# Editing an antibody Fv against a YbaB/EbfC protein

Target, a Halobacteriales YbaB/EbfC DNA-binding family protein (residues unprefixed): MHGNTPHAGPEDGPVELEPEERRALRSDLAAVTNEARALLPDGYLVGGEIVEGTDGPAGTVAVRPPVGAVVSVDLSGEATTAELARHLAAAAALETKRNSGTVDQRAR

Starting Fv (heavy chain H:, light chain L:, each numbered sequentially): VH: QVQLVESGGGVVQPGRSLRLSCAASGFTFSEVNMHWVRQAPGKGLEWVAVIKEDEDNKYYADSVKGRFTISRDNSKNTLYLQMNSLRAEDTAVYYCARQSNLLRTGRILFSIWGQGTMVTVSS VL: DIQMTQSPSTLSASVGDRVTITCRASQSISSYLAWYQQKPGKAPKLLIYKASKLYSGVPLRFSGSGSGTEFTLTISSLQPDDFATYYCQQYYSGATFGQGTKVEIK

Predicted starting complex, target first:
Amino acid sequence: MHGNTPHAGPEDGPVELEPEERRALRSDLAAVTNEARALLPDGYLVGGEIVEGTDGPAGTVAVRPPVGAVVSVDLSGEATTAELARHLAAAAALETKRNSGTVDQRAR
Amino acid sequence: QVQLVESGGGVVQPGRSLRLSCAASGFTFSEVNMHWVRQAPGKGLEWVAVIKEDEDNKYYADSVKGRFTISRDNSKNTLYLQMNSLRAEDTAVYYCARQSNLLRTGRILFSIWGQGTMVTVSS
Amino acid sequence: DIQMTQSPSTLSASVGDRVTITCRASQSISSYLAWYQQKPGKAPKLLIYKASKLYSGVPLRFSGSGSGTEFTLTISSLQPDDFATYYCQQYYSGATFGQGTKVEIK
């Protein structure tokens, strides 16, 4: 990023993470992934990866629920891995409920 | 809302003791490192102490080593600073600060601060 | 210990001015540098980390640059809200703050 100018920054190639930063990112990805899996029943697929973000490489963890859209969180901001995992699991469970609840509400 | 609220500051004579408290809310307190940072009137910021999430790993600035004790009670979401043998040069606003997770490397960055509590040590 | 030296100590400026503050480290700290803003009676607020990354919610007129031993904070067009004291902090080893730069209204 080049200061307060939205465009005027150097258009250098991707920002590389220092080895320490990359190791920390991989460790956090594993933690969020494992913790989210533990909070969810079978039928949810959880995976994490390093992706190219606007500010360089970033970590993302995603959940494919049994029904509904994929939900994800980025490993950014102040949240701990446990907080991110709980948020991700809750969002995934809500996605399943929303996509199942329309049938259930009509059945009552 | 993430919030840190310090208390326990006041005016004391040299050689006396004070205990500061910092109440935390809005985040999982037991999972983060916590710090005290102070600022003498009209002066810059000085790091004082850190306590890691496991309650046992503590580190201090040389200026306070042996006189101050940082502690935490994870069951009460509270950070403490016990300040003994106070000196005039300990006069400062004391800030409670959460170590930021923005870096994810364990390096020390502060994006979340309390409002501070004033400690005045004078005869 | 890594010592951080800021310049200038005090700076007088008008609304609309471009303001540049310098921070020098006593040894290389790579890009492990943060900038904070502090108004009287308030806690510091994080502006920039990793030398050039803007913290969430910080106005785009703030920018940071530098690596190694020399770093700058720039405010492209000073606003009334920007009159404050600015601190750099290294996080290469522990945490050490610069002595601060006060930006005052001219």

All structures and outcomes here are computed predictions, untested by experiment.

## H:p.Arg107His/H:p.Ile112Asn/L:p.Ser52Trp

H:Arg107 forms a salt bridge with Glu20; H:Ile112 and L:Ser52 lack steady contacts. Is this mutant predicted to improve on the parent sequence, the best design so far?

Prediction: No, a step backward, so the parent sequence stays. Histidine only grazes Glu20, and a new L:Tyr55 hydrogen bond to Glu78 apparently cannot replace the charge pair.

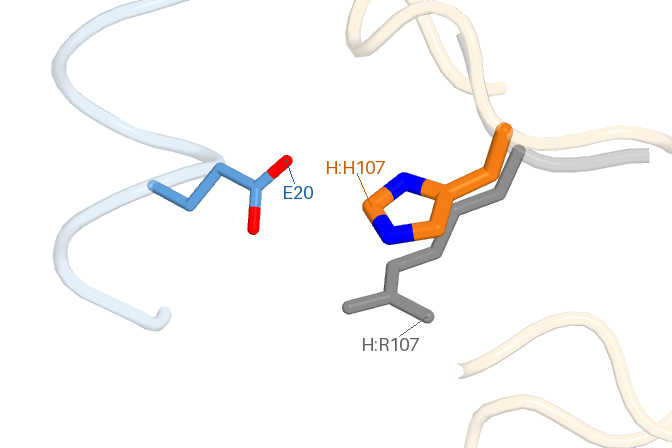
H:p.Arg107His beside Glu20, with the old side chain gray, the new orange and target residues blue. In every panel, a dashed line is a polar contact in that particular model; the text counts only contacts that most of the models share.

## H:p.Thr105Ile/H:p.Arg107Ile

H:Thr105 rests against Glu20 and Glu21, and H:Arg107 pairs with Glu20. Do these edits reduce modelled affinity?

Prediction: Yes, sharply. No reliable binding pose emerges, perhaps because hydrophobic isoleucines suit this acidic patch poorly.

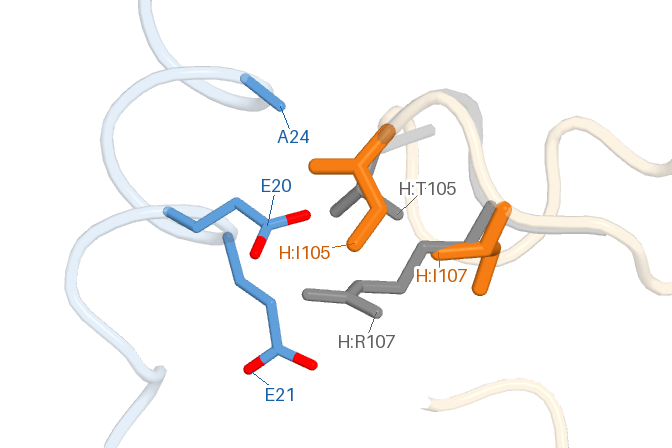
H:p.Thr105Ile/H:p.Arg107Ile overlaid on the parent pose, near Glu20, Glu21 and Ala24.

## H:p.Phe27Arg/H:p.Leu102Tyr/L:p.Ser52Ile

H:Phe27 grazes Glu83, H:Leu102 lies against Gly77 and Glu78, and L:Ser52 has no steady partner. What happens to the computed interaction?

Prediction: It loosens greatly, and the Fv cannot be placed confidently. Tyrosine may be too bulky at H:102, though that edit is not isolated.

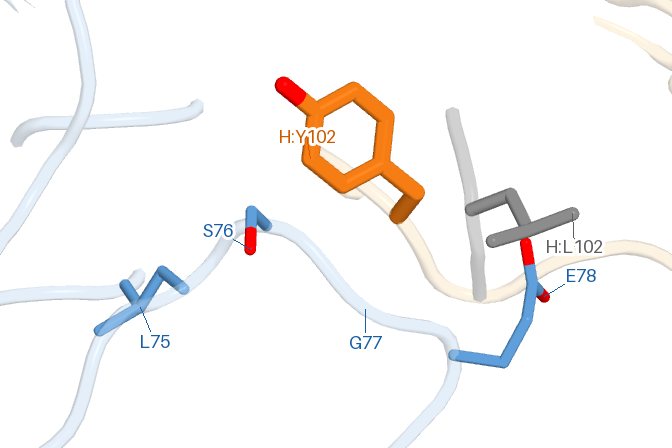
H:p.Leu102Tyr beside Leu75 through Glu78.

## H:p.Glu31Pro/H:p.Ser100Leu/H:p.Ser111Tyr

H:Glu31 hydrogen-bonds to Thr80, and both serines to Glu78. Is the expected effect on affinity enhancing, neutral or detrimental?

Prediction: Strongly detrimental, leaving no dependable pose. Proline and leucine side chains cannot hydrogen-bond, and tyrosine probably overshoots serine's reach.

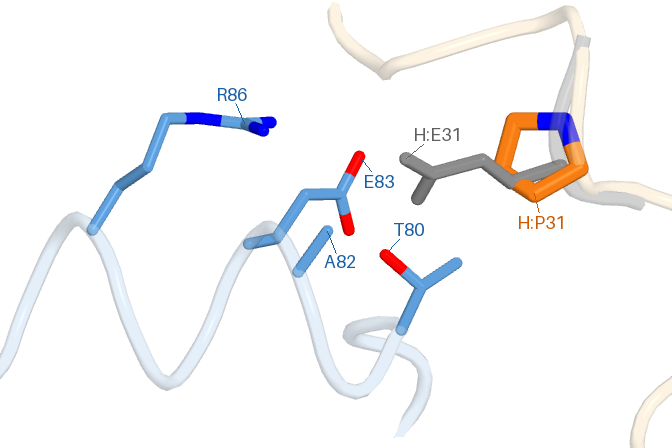
H:p.Glu31Pro overlaid on the parent pose, near Thr80, Ala82 and Glu83.

## H:p.Thr28Ser/H:p.Leu102Trp

H:Thr28 hydrogen-bonds to Glu83 and Arg86; H:Leu102 covers Gly77 and Glu78. Should we expect a boost in binding?

Prediction: No, expect a steep decline. The pose becomes uncertain. Serine keeps a hydroxyl, so the bulky tryptophan seems the likelier cause.

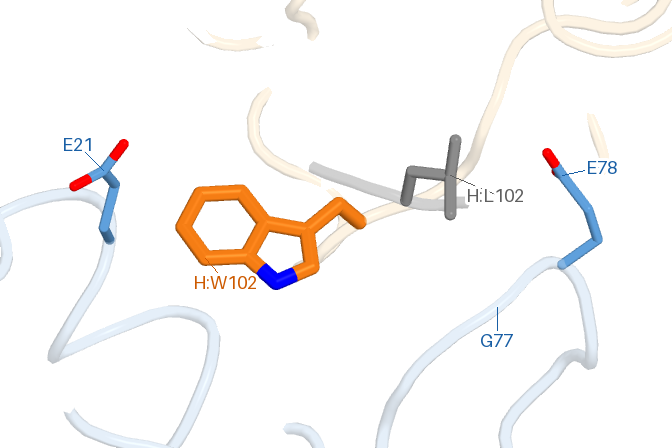
H:p.Leu102Trp overlaid on the parent pose, near Glu21, Gly77 and Glu78.

## H:p.Leu102His/H:p.Thr105Val

H:Leu102 contacts Gly77 and Glu78, and H:Thr105 contacts Glu20 and Glu21. Would you keep this mutant or drop it?

Prediction: Drop it; modelled binding suffers. Valine preserves threonine's contacts and neighbouring residues add packing, but histidine scarcely reaches Gly77 and Glu78, which plausibly explains the loss.

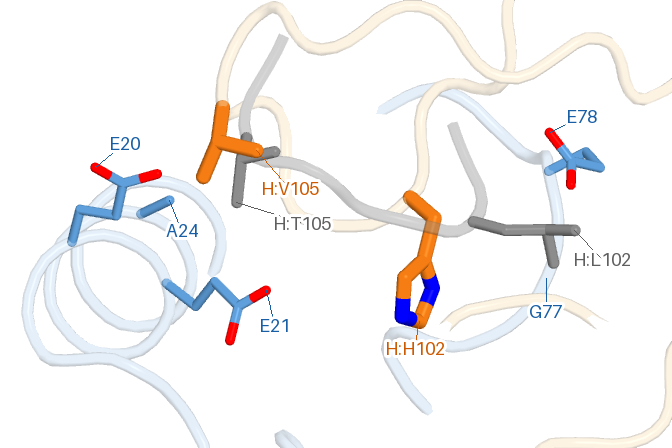
H:p.Leu102His/H:p.Thr105Val with Glu20, Glu21, Gly77 and Glu78.

## H:p.Ser111Arg/H:p.Ile112Val

H:Ser111 hydrogen-bonds to Glu78; H:Ile112 makes no lasting contact. Is this mutant predicted to beat the parent sequence?

Prediction: No, a large step backward, without a trustworthy pose. Arginine complements glutamate's charge but probably cannot fit where serine does.

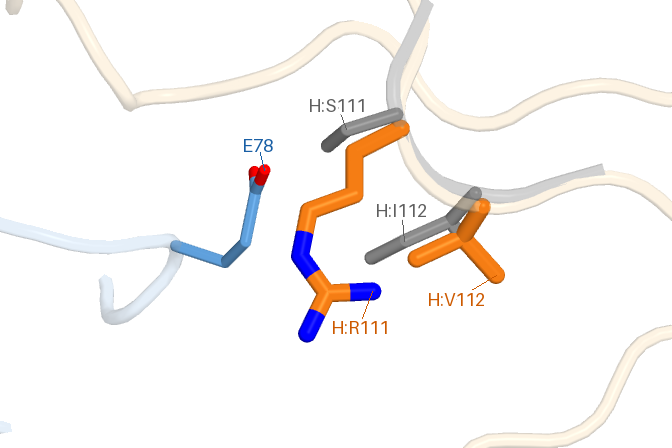
H:p.Ser111Arg/H:p.Ile112Val overlaid on the parent pose, near Glu78.

## H:p.Arg98Met/H:p.Ser111Thr/L:p.Lys53Arg

H:Arg98 hydrogen-bonds to Glu78's backbone, H:Ser111 bonds to its side chain, and L:Lys53 brushes Asp55. Does computed affinity fall?

Prediction: Yes, greatly, and no convincing pose remains. Methionine lacks arginine's hydrogen-bond donors, and threonine's methyl may crowd Glu78.

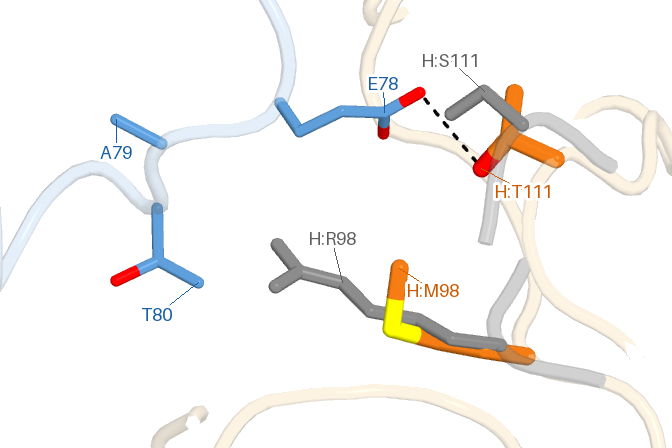
H:p.Arg98Met/H:p.Ser111Thr beside Glu78, Ala79 and Thr80.

## H:p.Arg98Asp/L:p.Tyr55Phe

H:Arg98 holds Glu78, which L:Tyr55 touches lightly. What do these edits do to the modelled interaction?

Prediction: They loosen it severely, leaving the pose unresolved. Aspartate would likely repel Glu78.

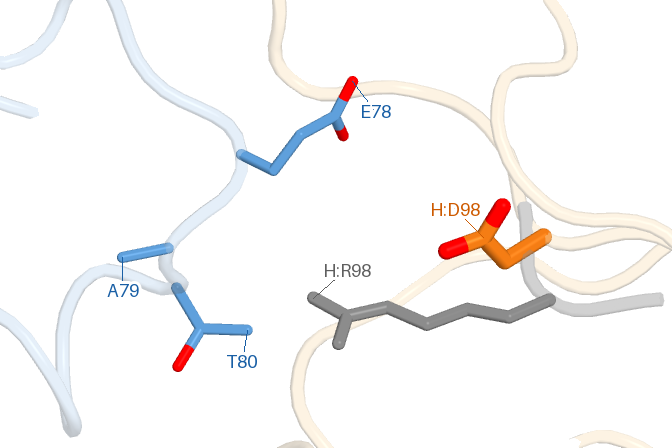
H:p.Arg98Asp beside Glu78, Ala79 and Thr80.

## H:p.Arg107Tyr/L:p.Leu54Val

H:Arg107 pairs with Glu20; L:Leu54 has no steady contact. Is the predicted effect enhancing, neutral or detrimental?

Prediction: Detrimental, so the starting design remains the parent sequence. In a shifted pose, the new tyrosine hydrogen-bonds to Glu20, L:Tyr32 meets Leu17 and L:Tyr55 bonds to Glu78. These gains seemingly cannot offset the lost salt bridge.

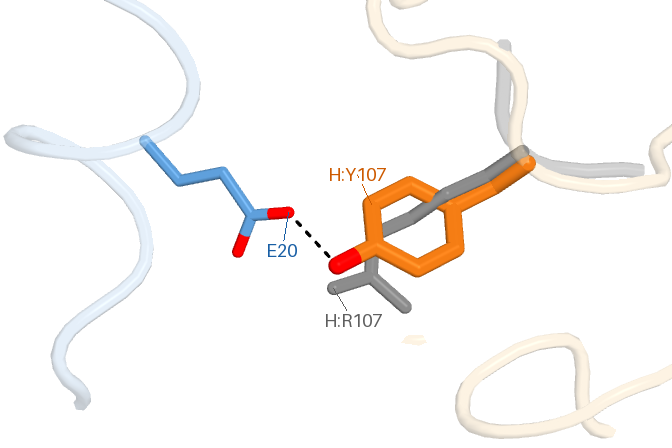
H:p.Arg107Tyr beside Glu20, with the old binder overlaid on the new pose.

## L:p.Tyr32Lys/L:p.Ala95Pro

L:Tyr32 skims Glu18, Glu20 and Glu21; L:Ala95 has no regular partner. Should we expect stronger binding?

Prediction: Yes, a boost is likely, and both edits enter the parent sequence. The pose shifts, and L:Lys32 takes over the Glu21 salt bridge from L:Lys50. H:Asn101 gains a hydrogen bond to Ala79's backbone, while H:Arg104 reaches Leu75 and Ser76's backbone. Lysine plausibly suits the glutamate cluster, though proline may contribute by stiffening its loop.

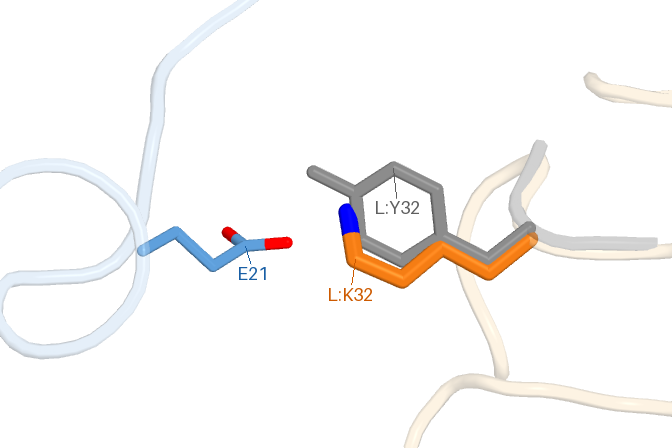
L:p.Tyr32Lys beside Glu21, with the old binder overlaid on the new pose.

## H:p.Phe27Ile/H:p.Glu31Asp/L:p.Tyr92Lys

H:Phe27 grazes Glu83, and L:Tyr92 grazes Glu18. H:Glu31 now hydrogen-bonds along Thr80 to Ala82 but sits near the like-charged Glu35. Keep this mutant or drop it?

Prediction: Keep it as the parent sequence; computed binding improves. L:Lys92 forms a salt bridge with Glu18, the shorter H:Asp31 holds Thr80 without approaching Glu35, and H:Ile27 has no steady contact. Added attraction and reduced repulsion may both help.

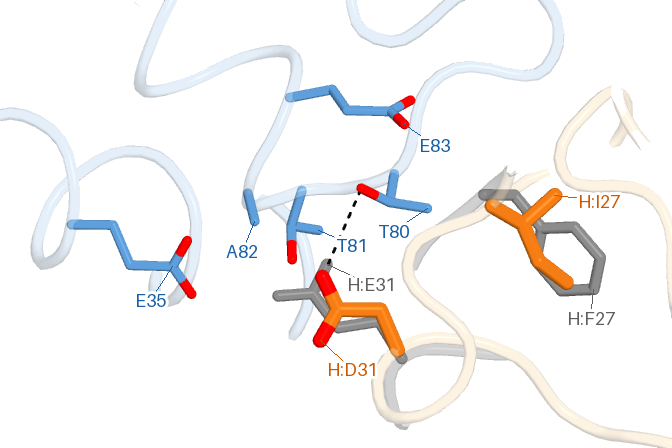
H:p.Phe27Ile/H:p.Glu31Asp with Glu35 and Thr80 through Glu83.

## H:p.Glu53Lys/H:p.Leu102Met

H:Glu53 lacks a steady partner; H:Leu102 lies against Gly77 and Glu78. Is an improvement predicted?

Prediction: Yes, and both edits carry forward. Methionine keeps leucine's contacts, H:Lys53 brushes Asp28 and Thr81, and L:Tyr55 now packs against and hydrogen-bonds to Glu78. Either the charge reversal near an acidic surface or methionine's flexibility could be responsible.

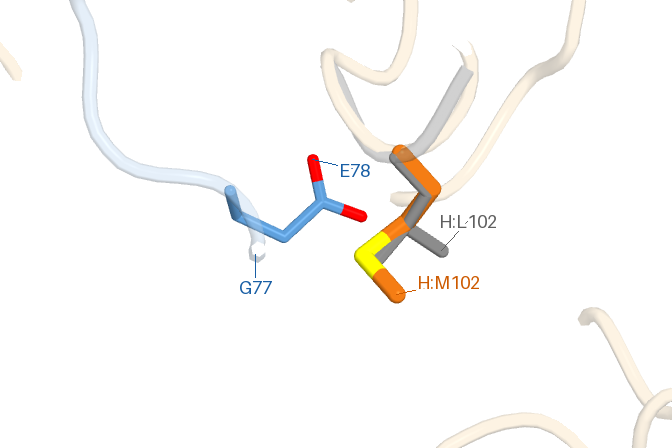
H:p.Leu102Met beside Gly77 and Glu78.

## H:p.Asn101Asp/H:p.Arg104Val/H:p.Arg107Lys

H:Asn101 and H:Arg104 hydrogen-bond to the backbone from Ser76 to Ala79; H:Arg107 now bridges Glu18, Glu20 and Glu21. Do these edits reduce modelled affinity?

Prediction: Yes, drastically, and no reliable pose is found. Valine cannot supply arginine's hydrogen bonds, and aspartate probably repels Glu78. Lysine keeps the charge, but its separate effect is unknown.

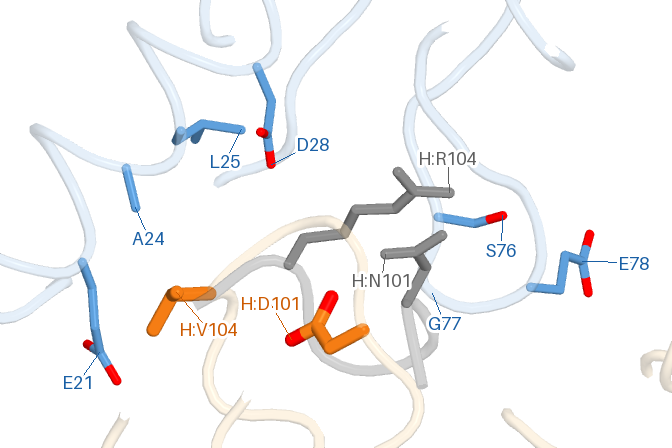
H:p.Asn101Asp/H:p.Arg104Val near Asp28 and Ser76 through Glu78.

## H:p.Ile27Lys/H:p.Met102Lys

H:Ile27 has no lasting contact; H:Met102 covers Gly77 and Glu78. How does the computed interaction respond?

Prediction: It loosens. H:Lys27 finds no partner, and H:Lys102 keeps only Gly77. Glu78 also loses its salt bridge with H:Arg98 and its hydrogen bond with H:Ser111, which probably outweighs contacts gained by H:Thr28 and L:Lys32.

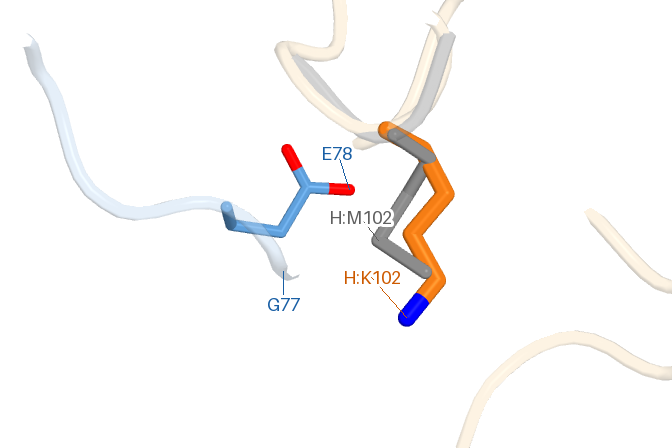
H:p.Met102Lys beside Gly77 and Glu78.

## H:p.Asn101Arg/H:p.Ser111Ala

H:Asn101 hydrogen-bonds to the backbone of Glu78 and Ala79, and H:Ser111 to Glu78's side chain. Is the expected effect enhancing, neutral or detrimental?

Prediction: Strongly detrimental. H:Arg101 gains a salt bridge with Asp28 but loses the bond to Glu78's backbone, and alanine hardly touches Glu78. A new charge pair apparently cannot repay those losses.

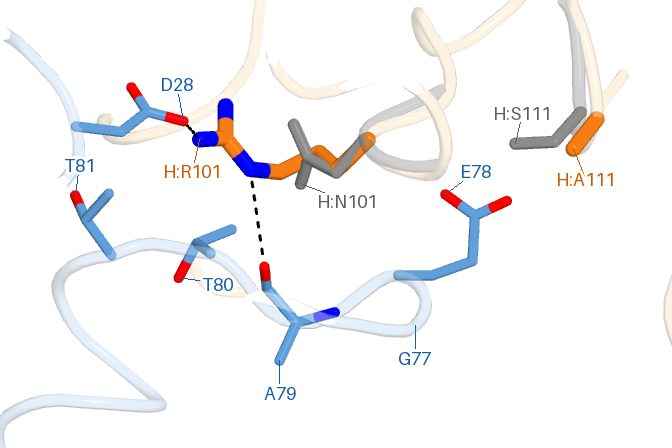
H:p.Asn101Arg/H:p.Ser111Ala with Asp28 and Gly77 through Thr81.

## The resulting design

The best design is predicted to bind far better than the start. It carries H:p.Phe27Ile/H:p.Glu31Asp/H:p.Glu53Lys/H:p.Leu102Met and L:p.Tyr32Lys/L:p.Tyr92Lys/L:p.Ala95Pro.

Final sequence: VH: QVQLVESGGGVVQPGRSLRLSCAASGITFSDVNMHWVRQAPGKGLEWVAVIKKDEDNKYYADSVKGRFTISRDNSKNTLYLQMNSLRAEDTAVYYCARQSNMLRTGRILFSIWGQGTMVTVSS VL: DIQMTQSPSTLSASVGDRVTITCRASQSISSKLAWYQQKPGKAPKLLIYKASKLYSGVPLRFSGSGSGTEFTLTISSLQPDDFATYYCQQYKSGPTFGQGTKVEIK

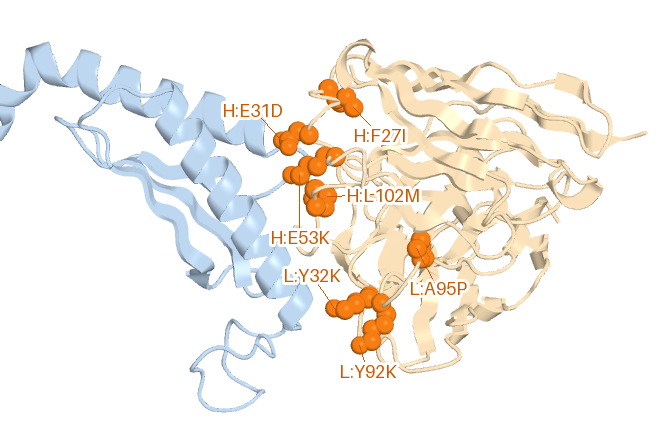
The final complex, with the target pale blue, the binder pale orange and changed side chains as orange spheres.

## What this target wants

The predictions favor a closely fitted polar network around Glu78, made by H:Arg98, H:Ser100, H:Asn101, H:Ser111 and L:Tyr55. H:Arg104 holds the same loop's backbone, and a nonaromatic hydrophobic residue at H:102, methionine or leucine, lies against it. The short, polar H:Thr28 and H:Asp31 engage Thr80 through Glu83.

They also favor positive charges facing Glu18, Glu20 and Glu21, supplied by H:Arg107, L:Lys32 and L:Lys92, with L:Lys53 pairing with Asp55.

Because every mutant combines edits, single-position lessons remain inferences. The predictions argue against rings or lysine at H:102, larger replacements for the serines at Glu78, acids at H:98 or H:101, uncharged residues at H:107, and added positive charge that costs contacts with Glu78.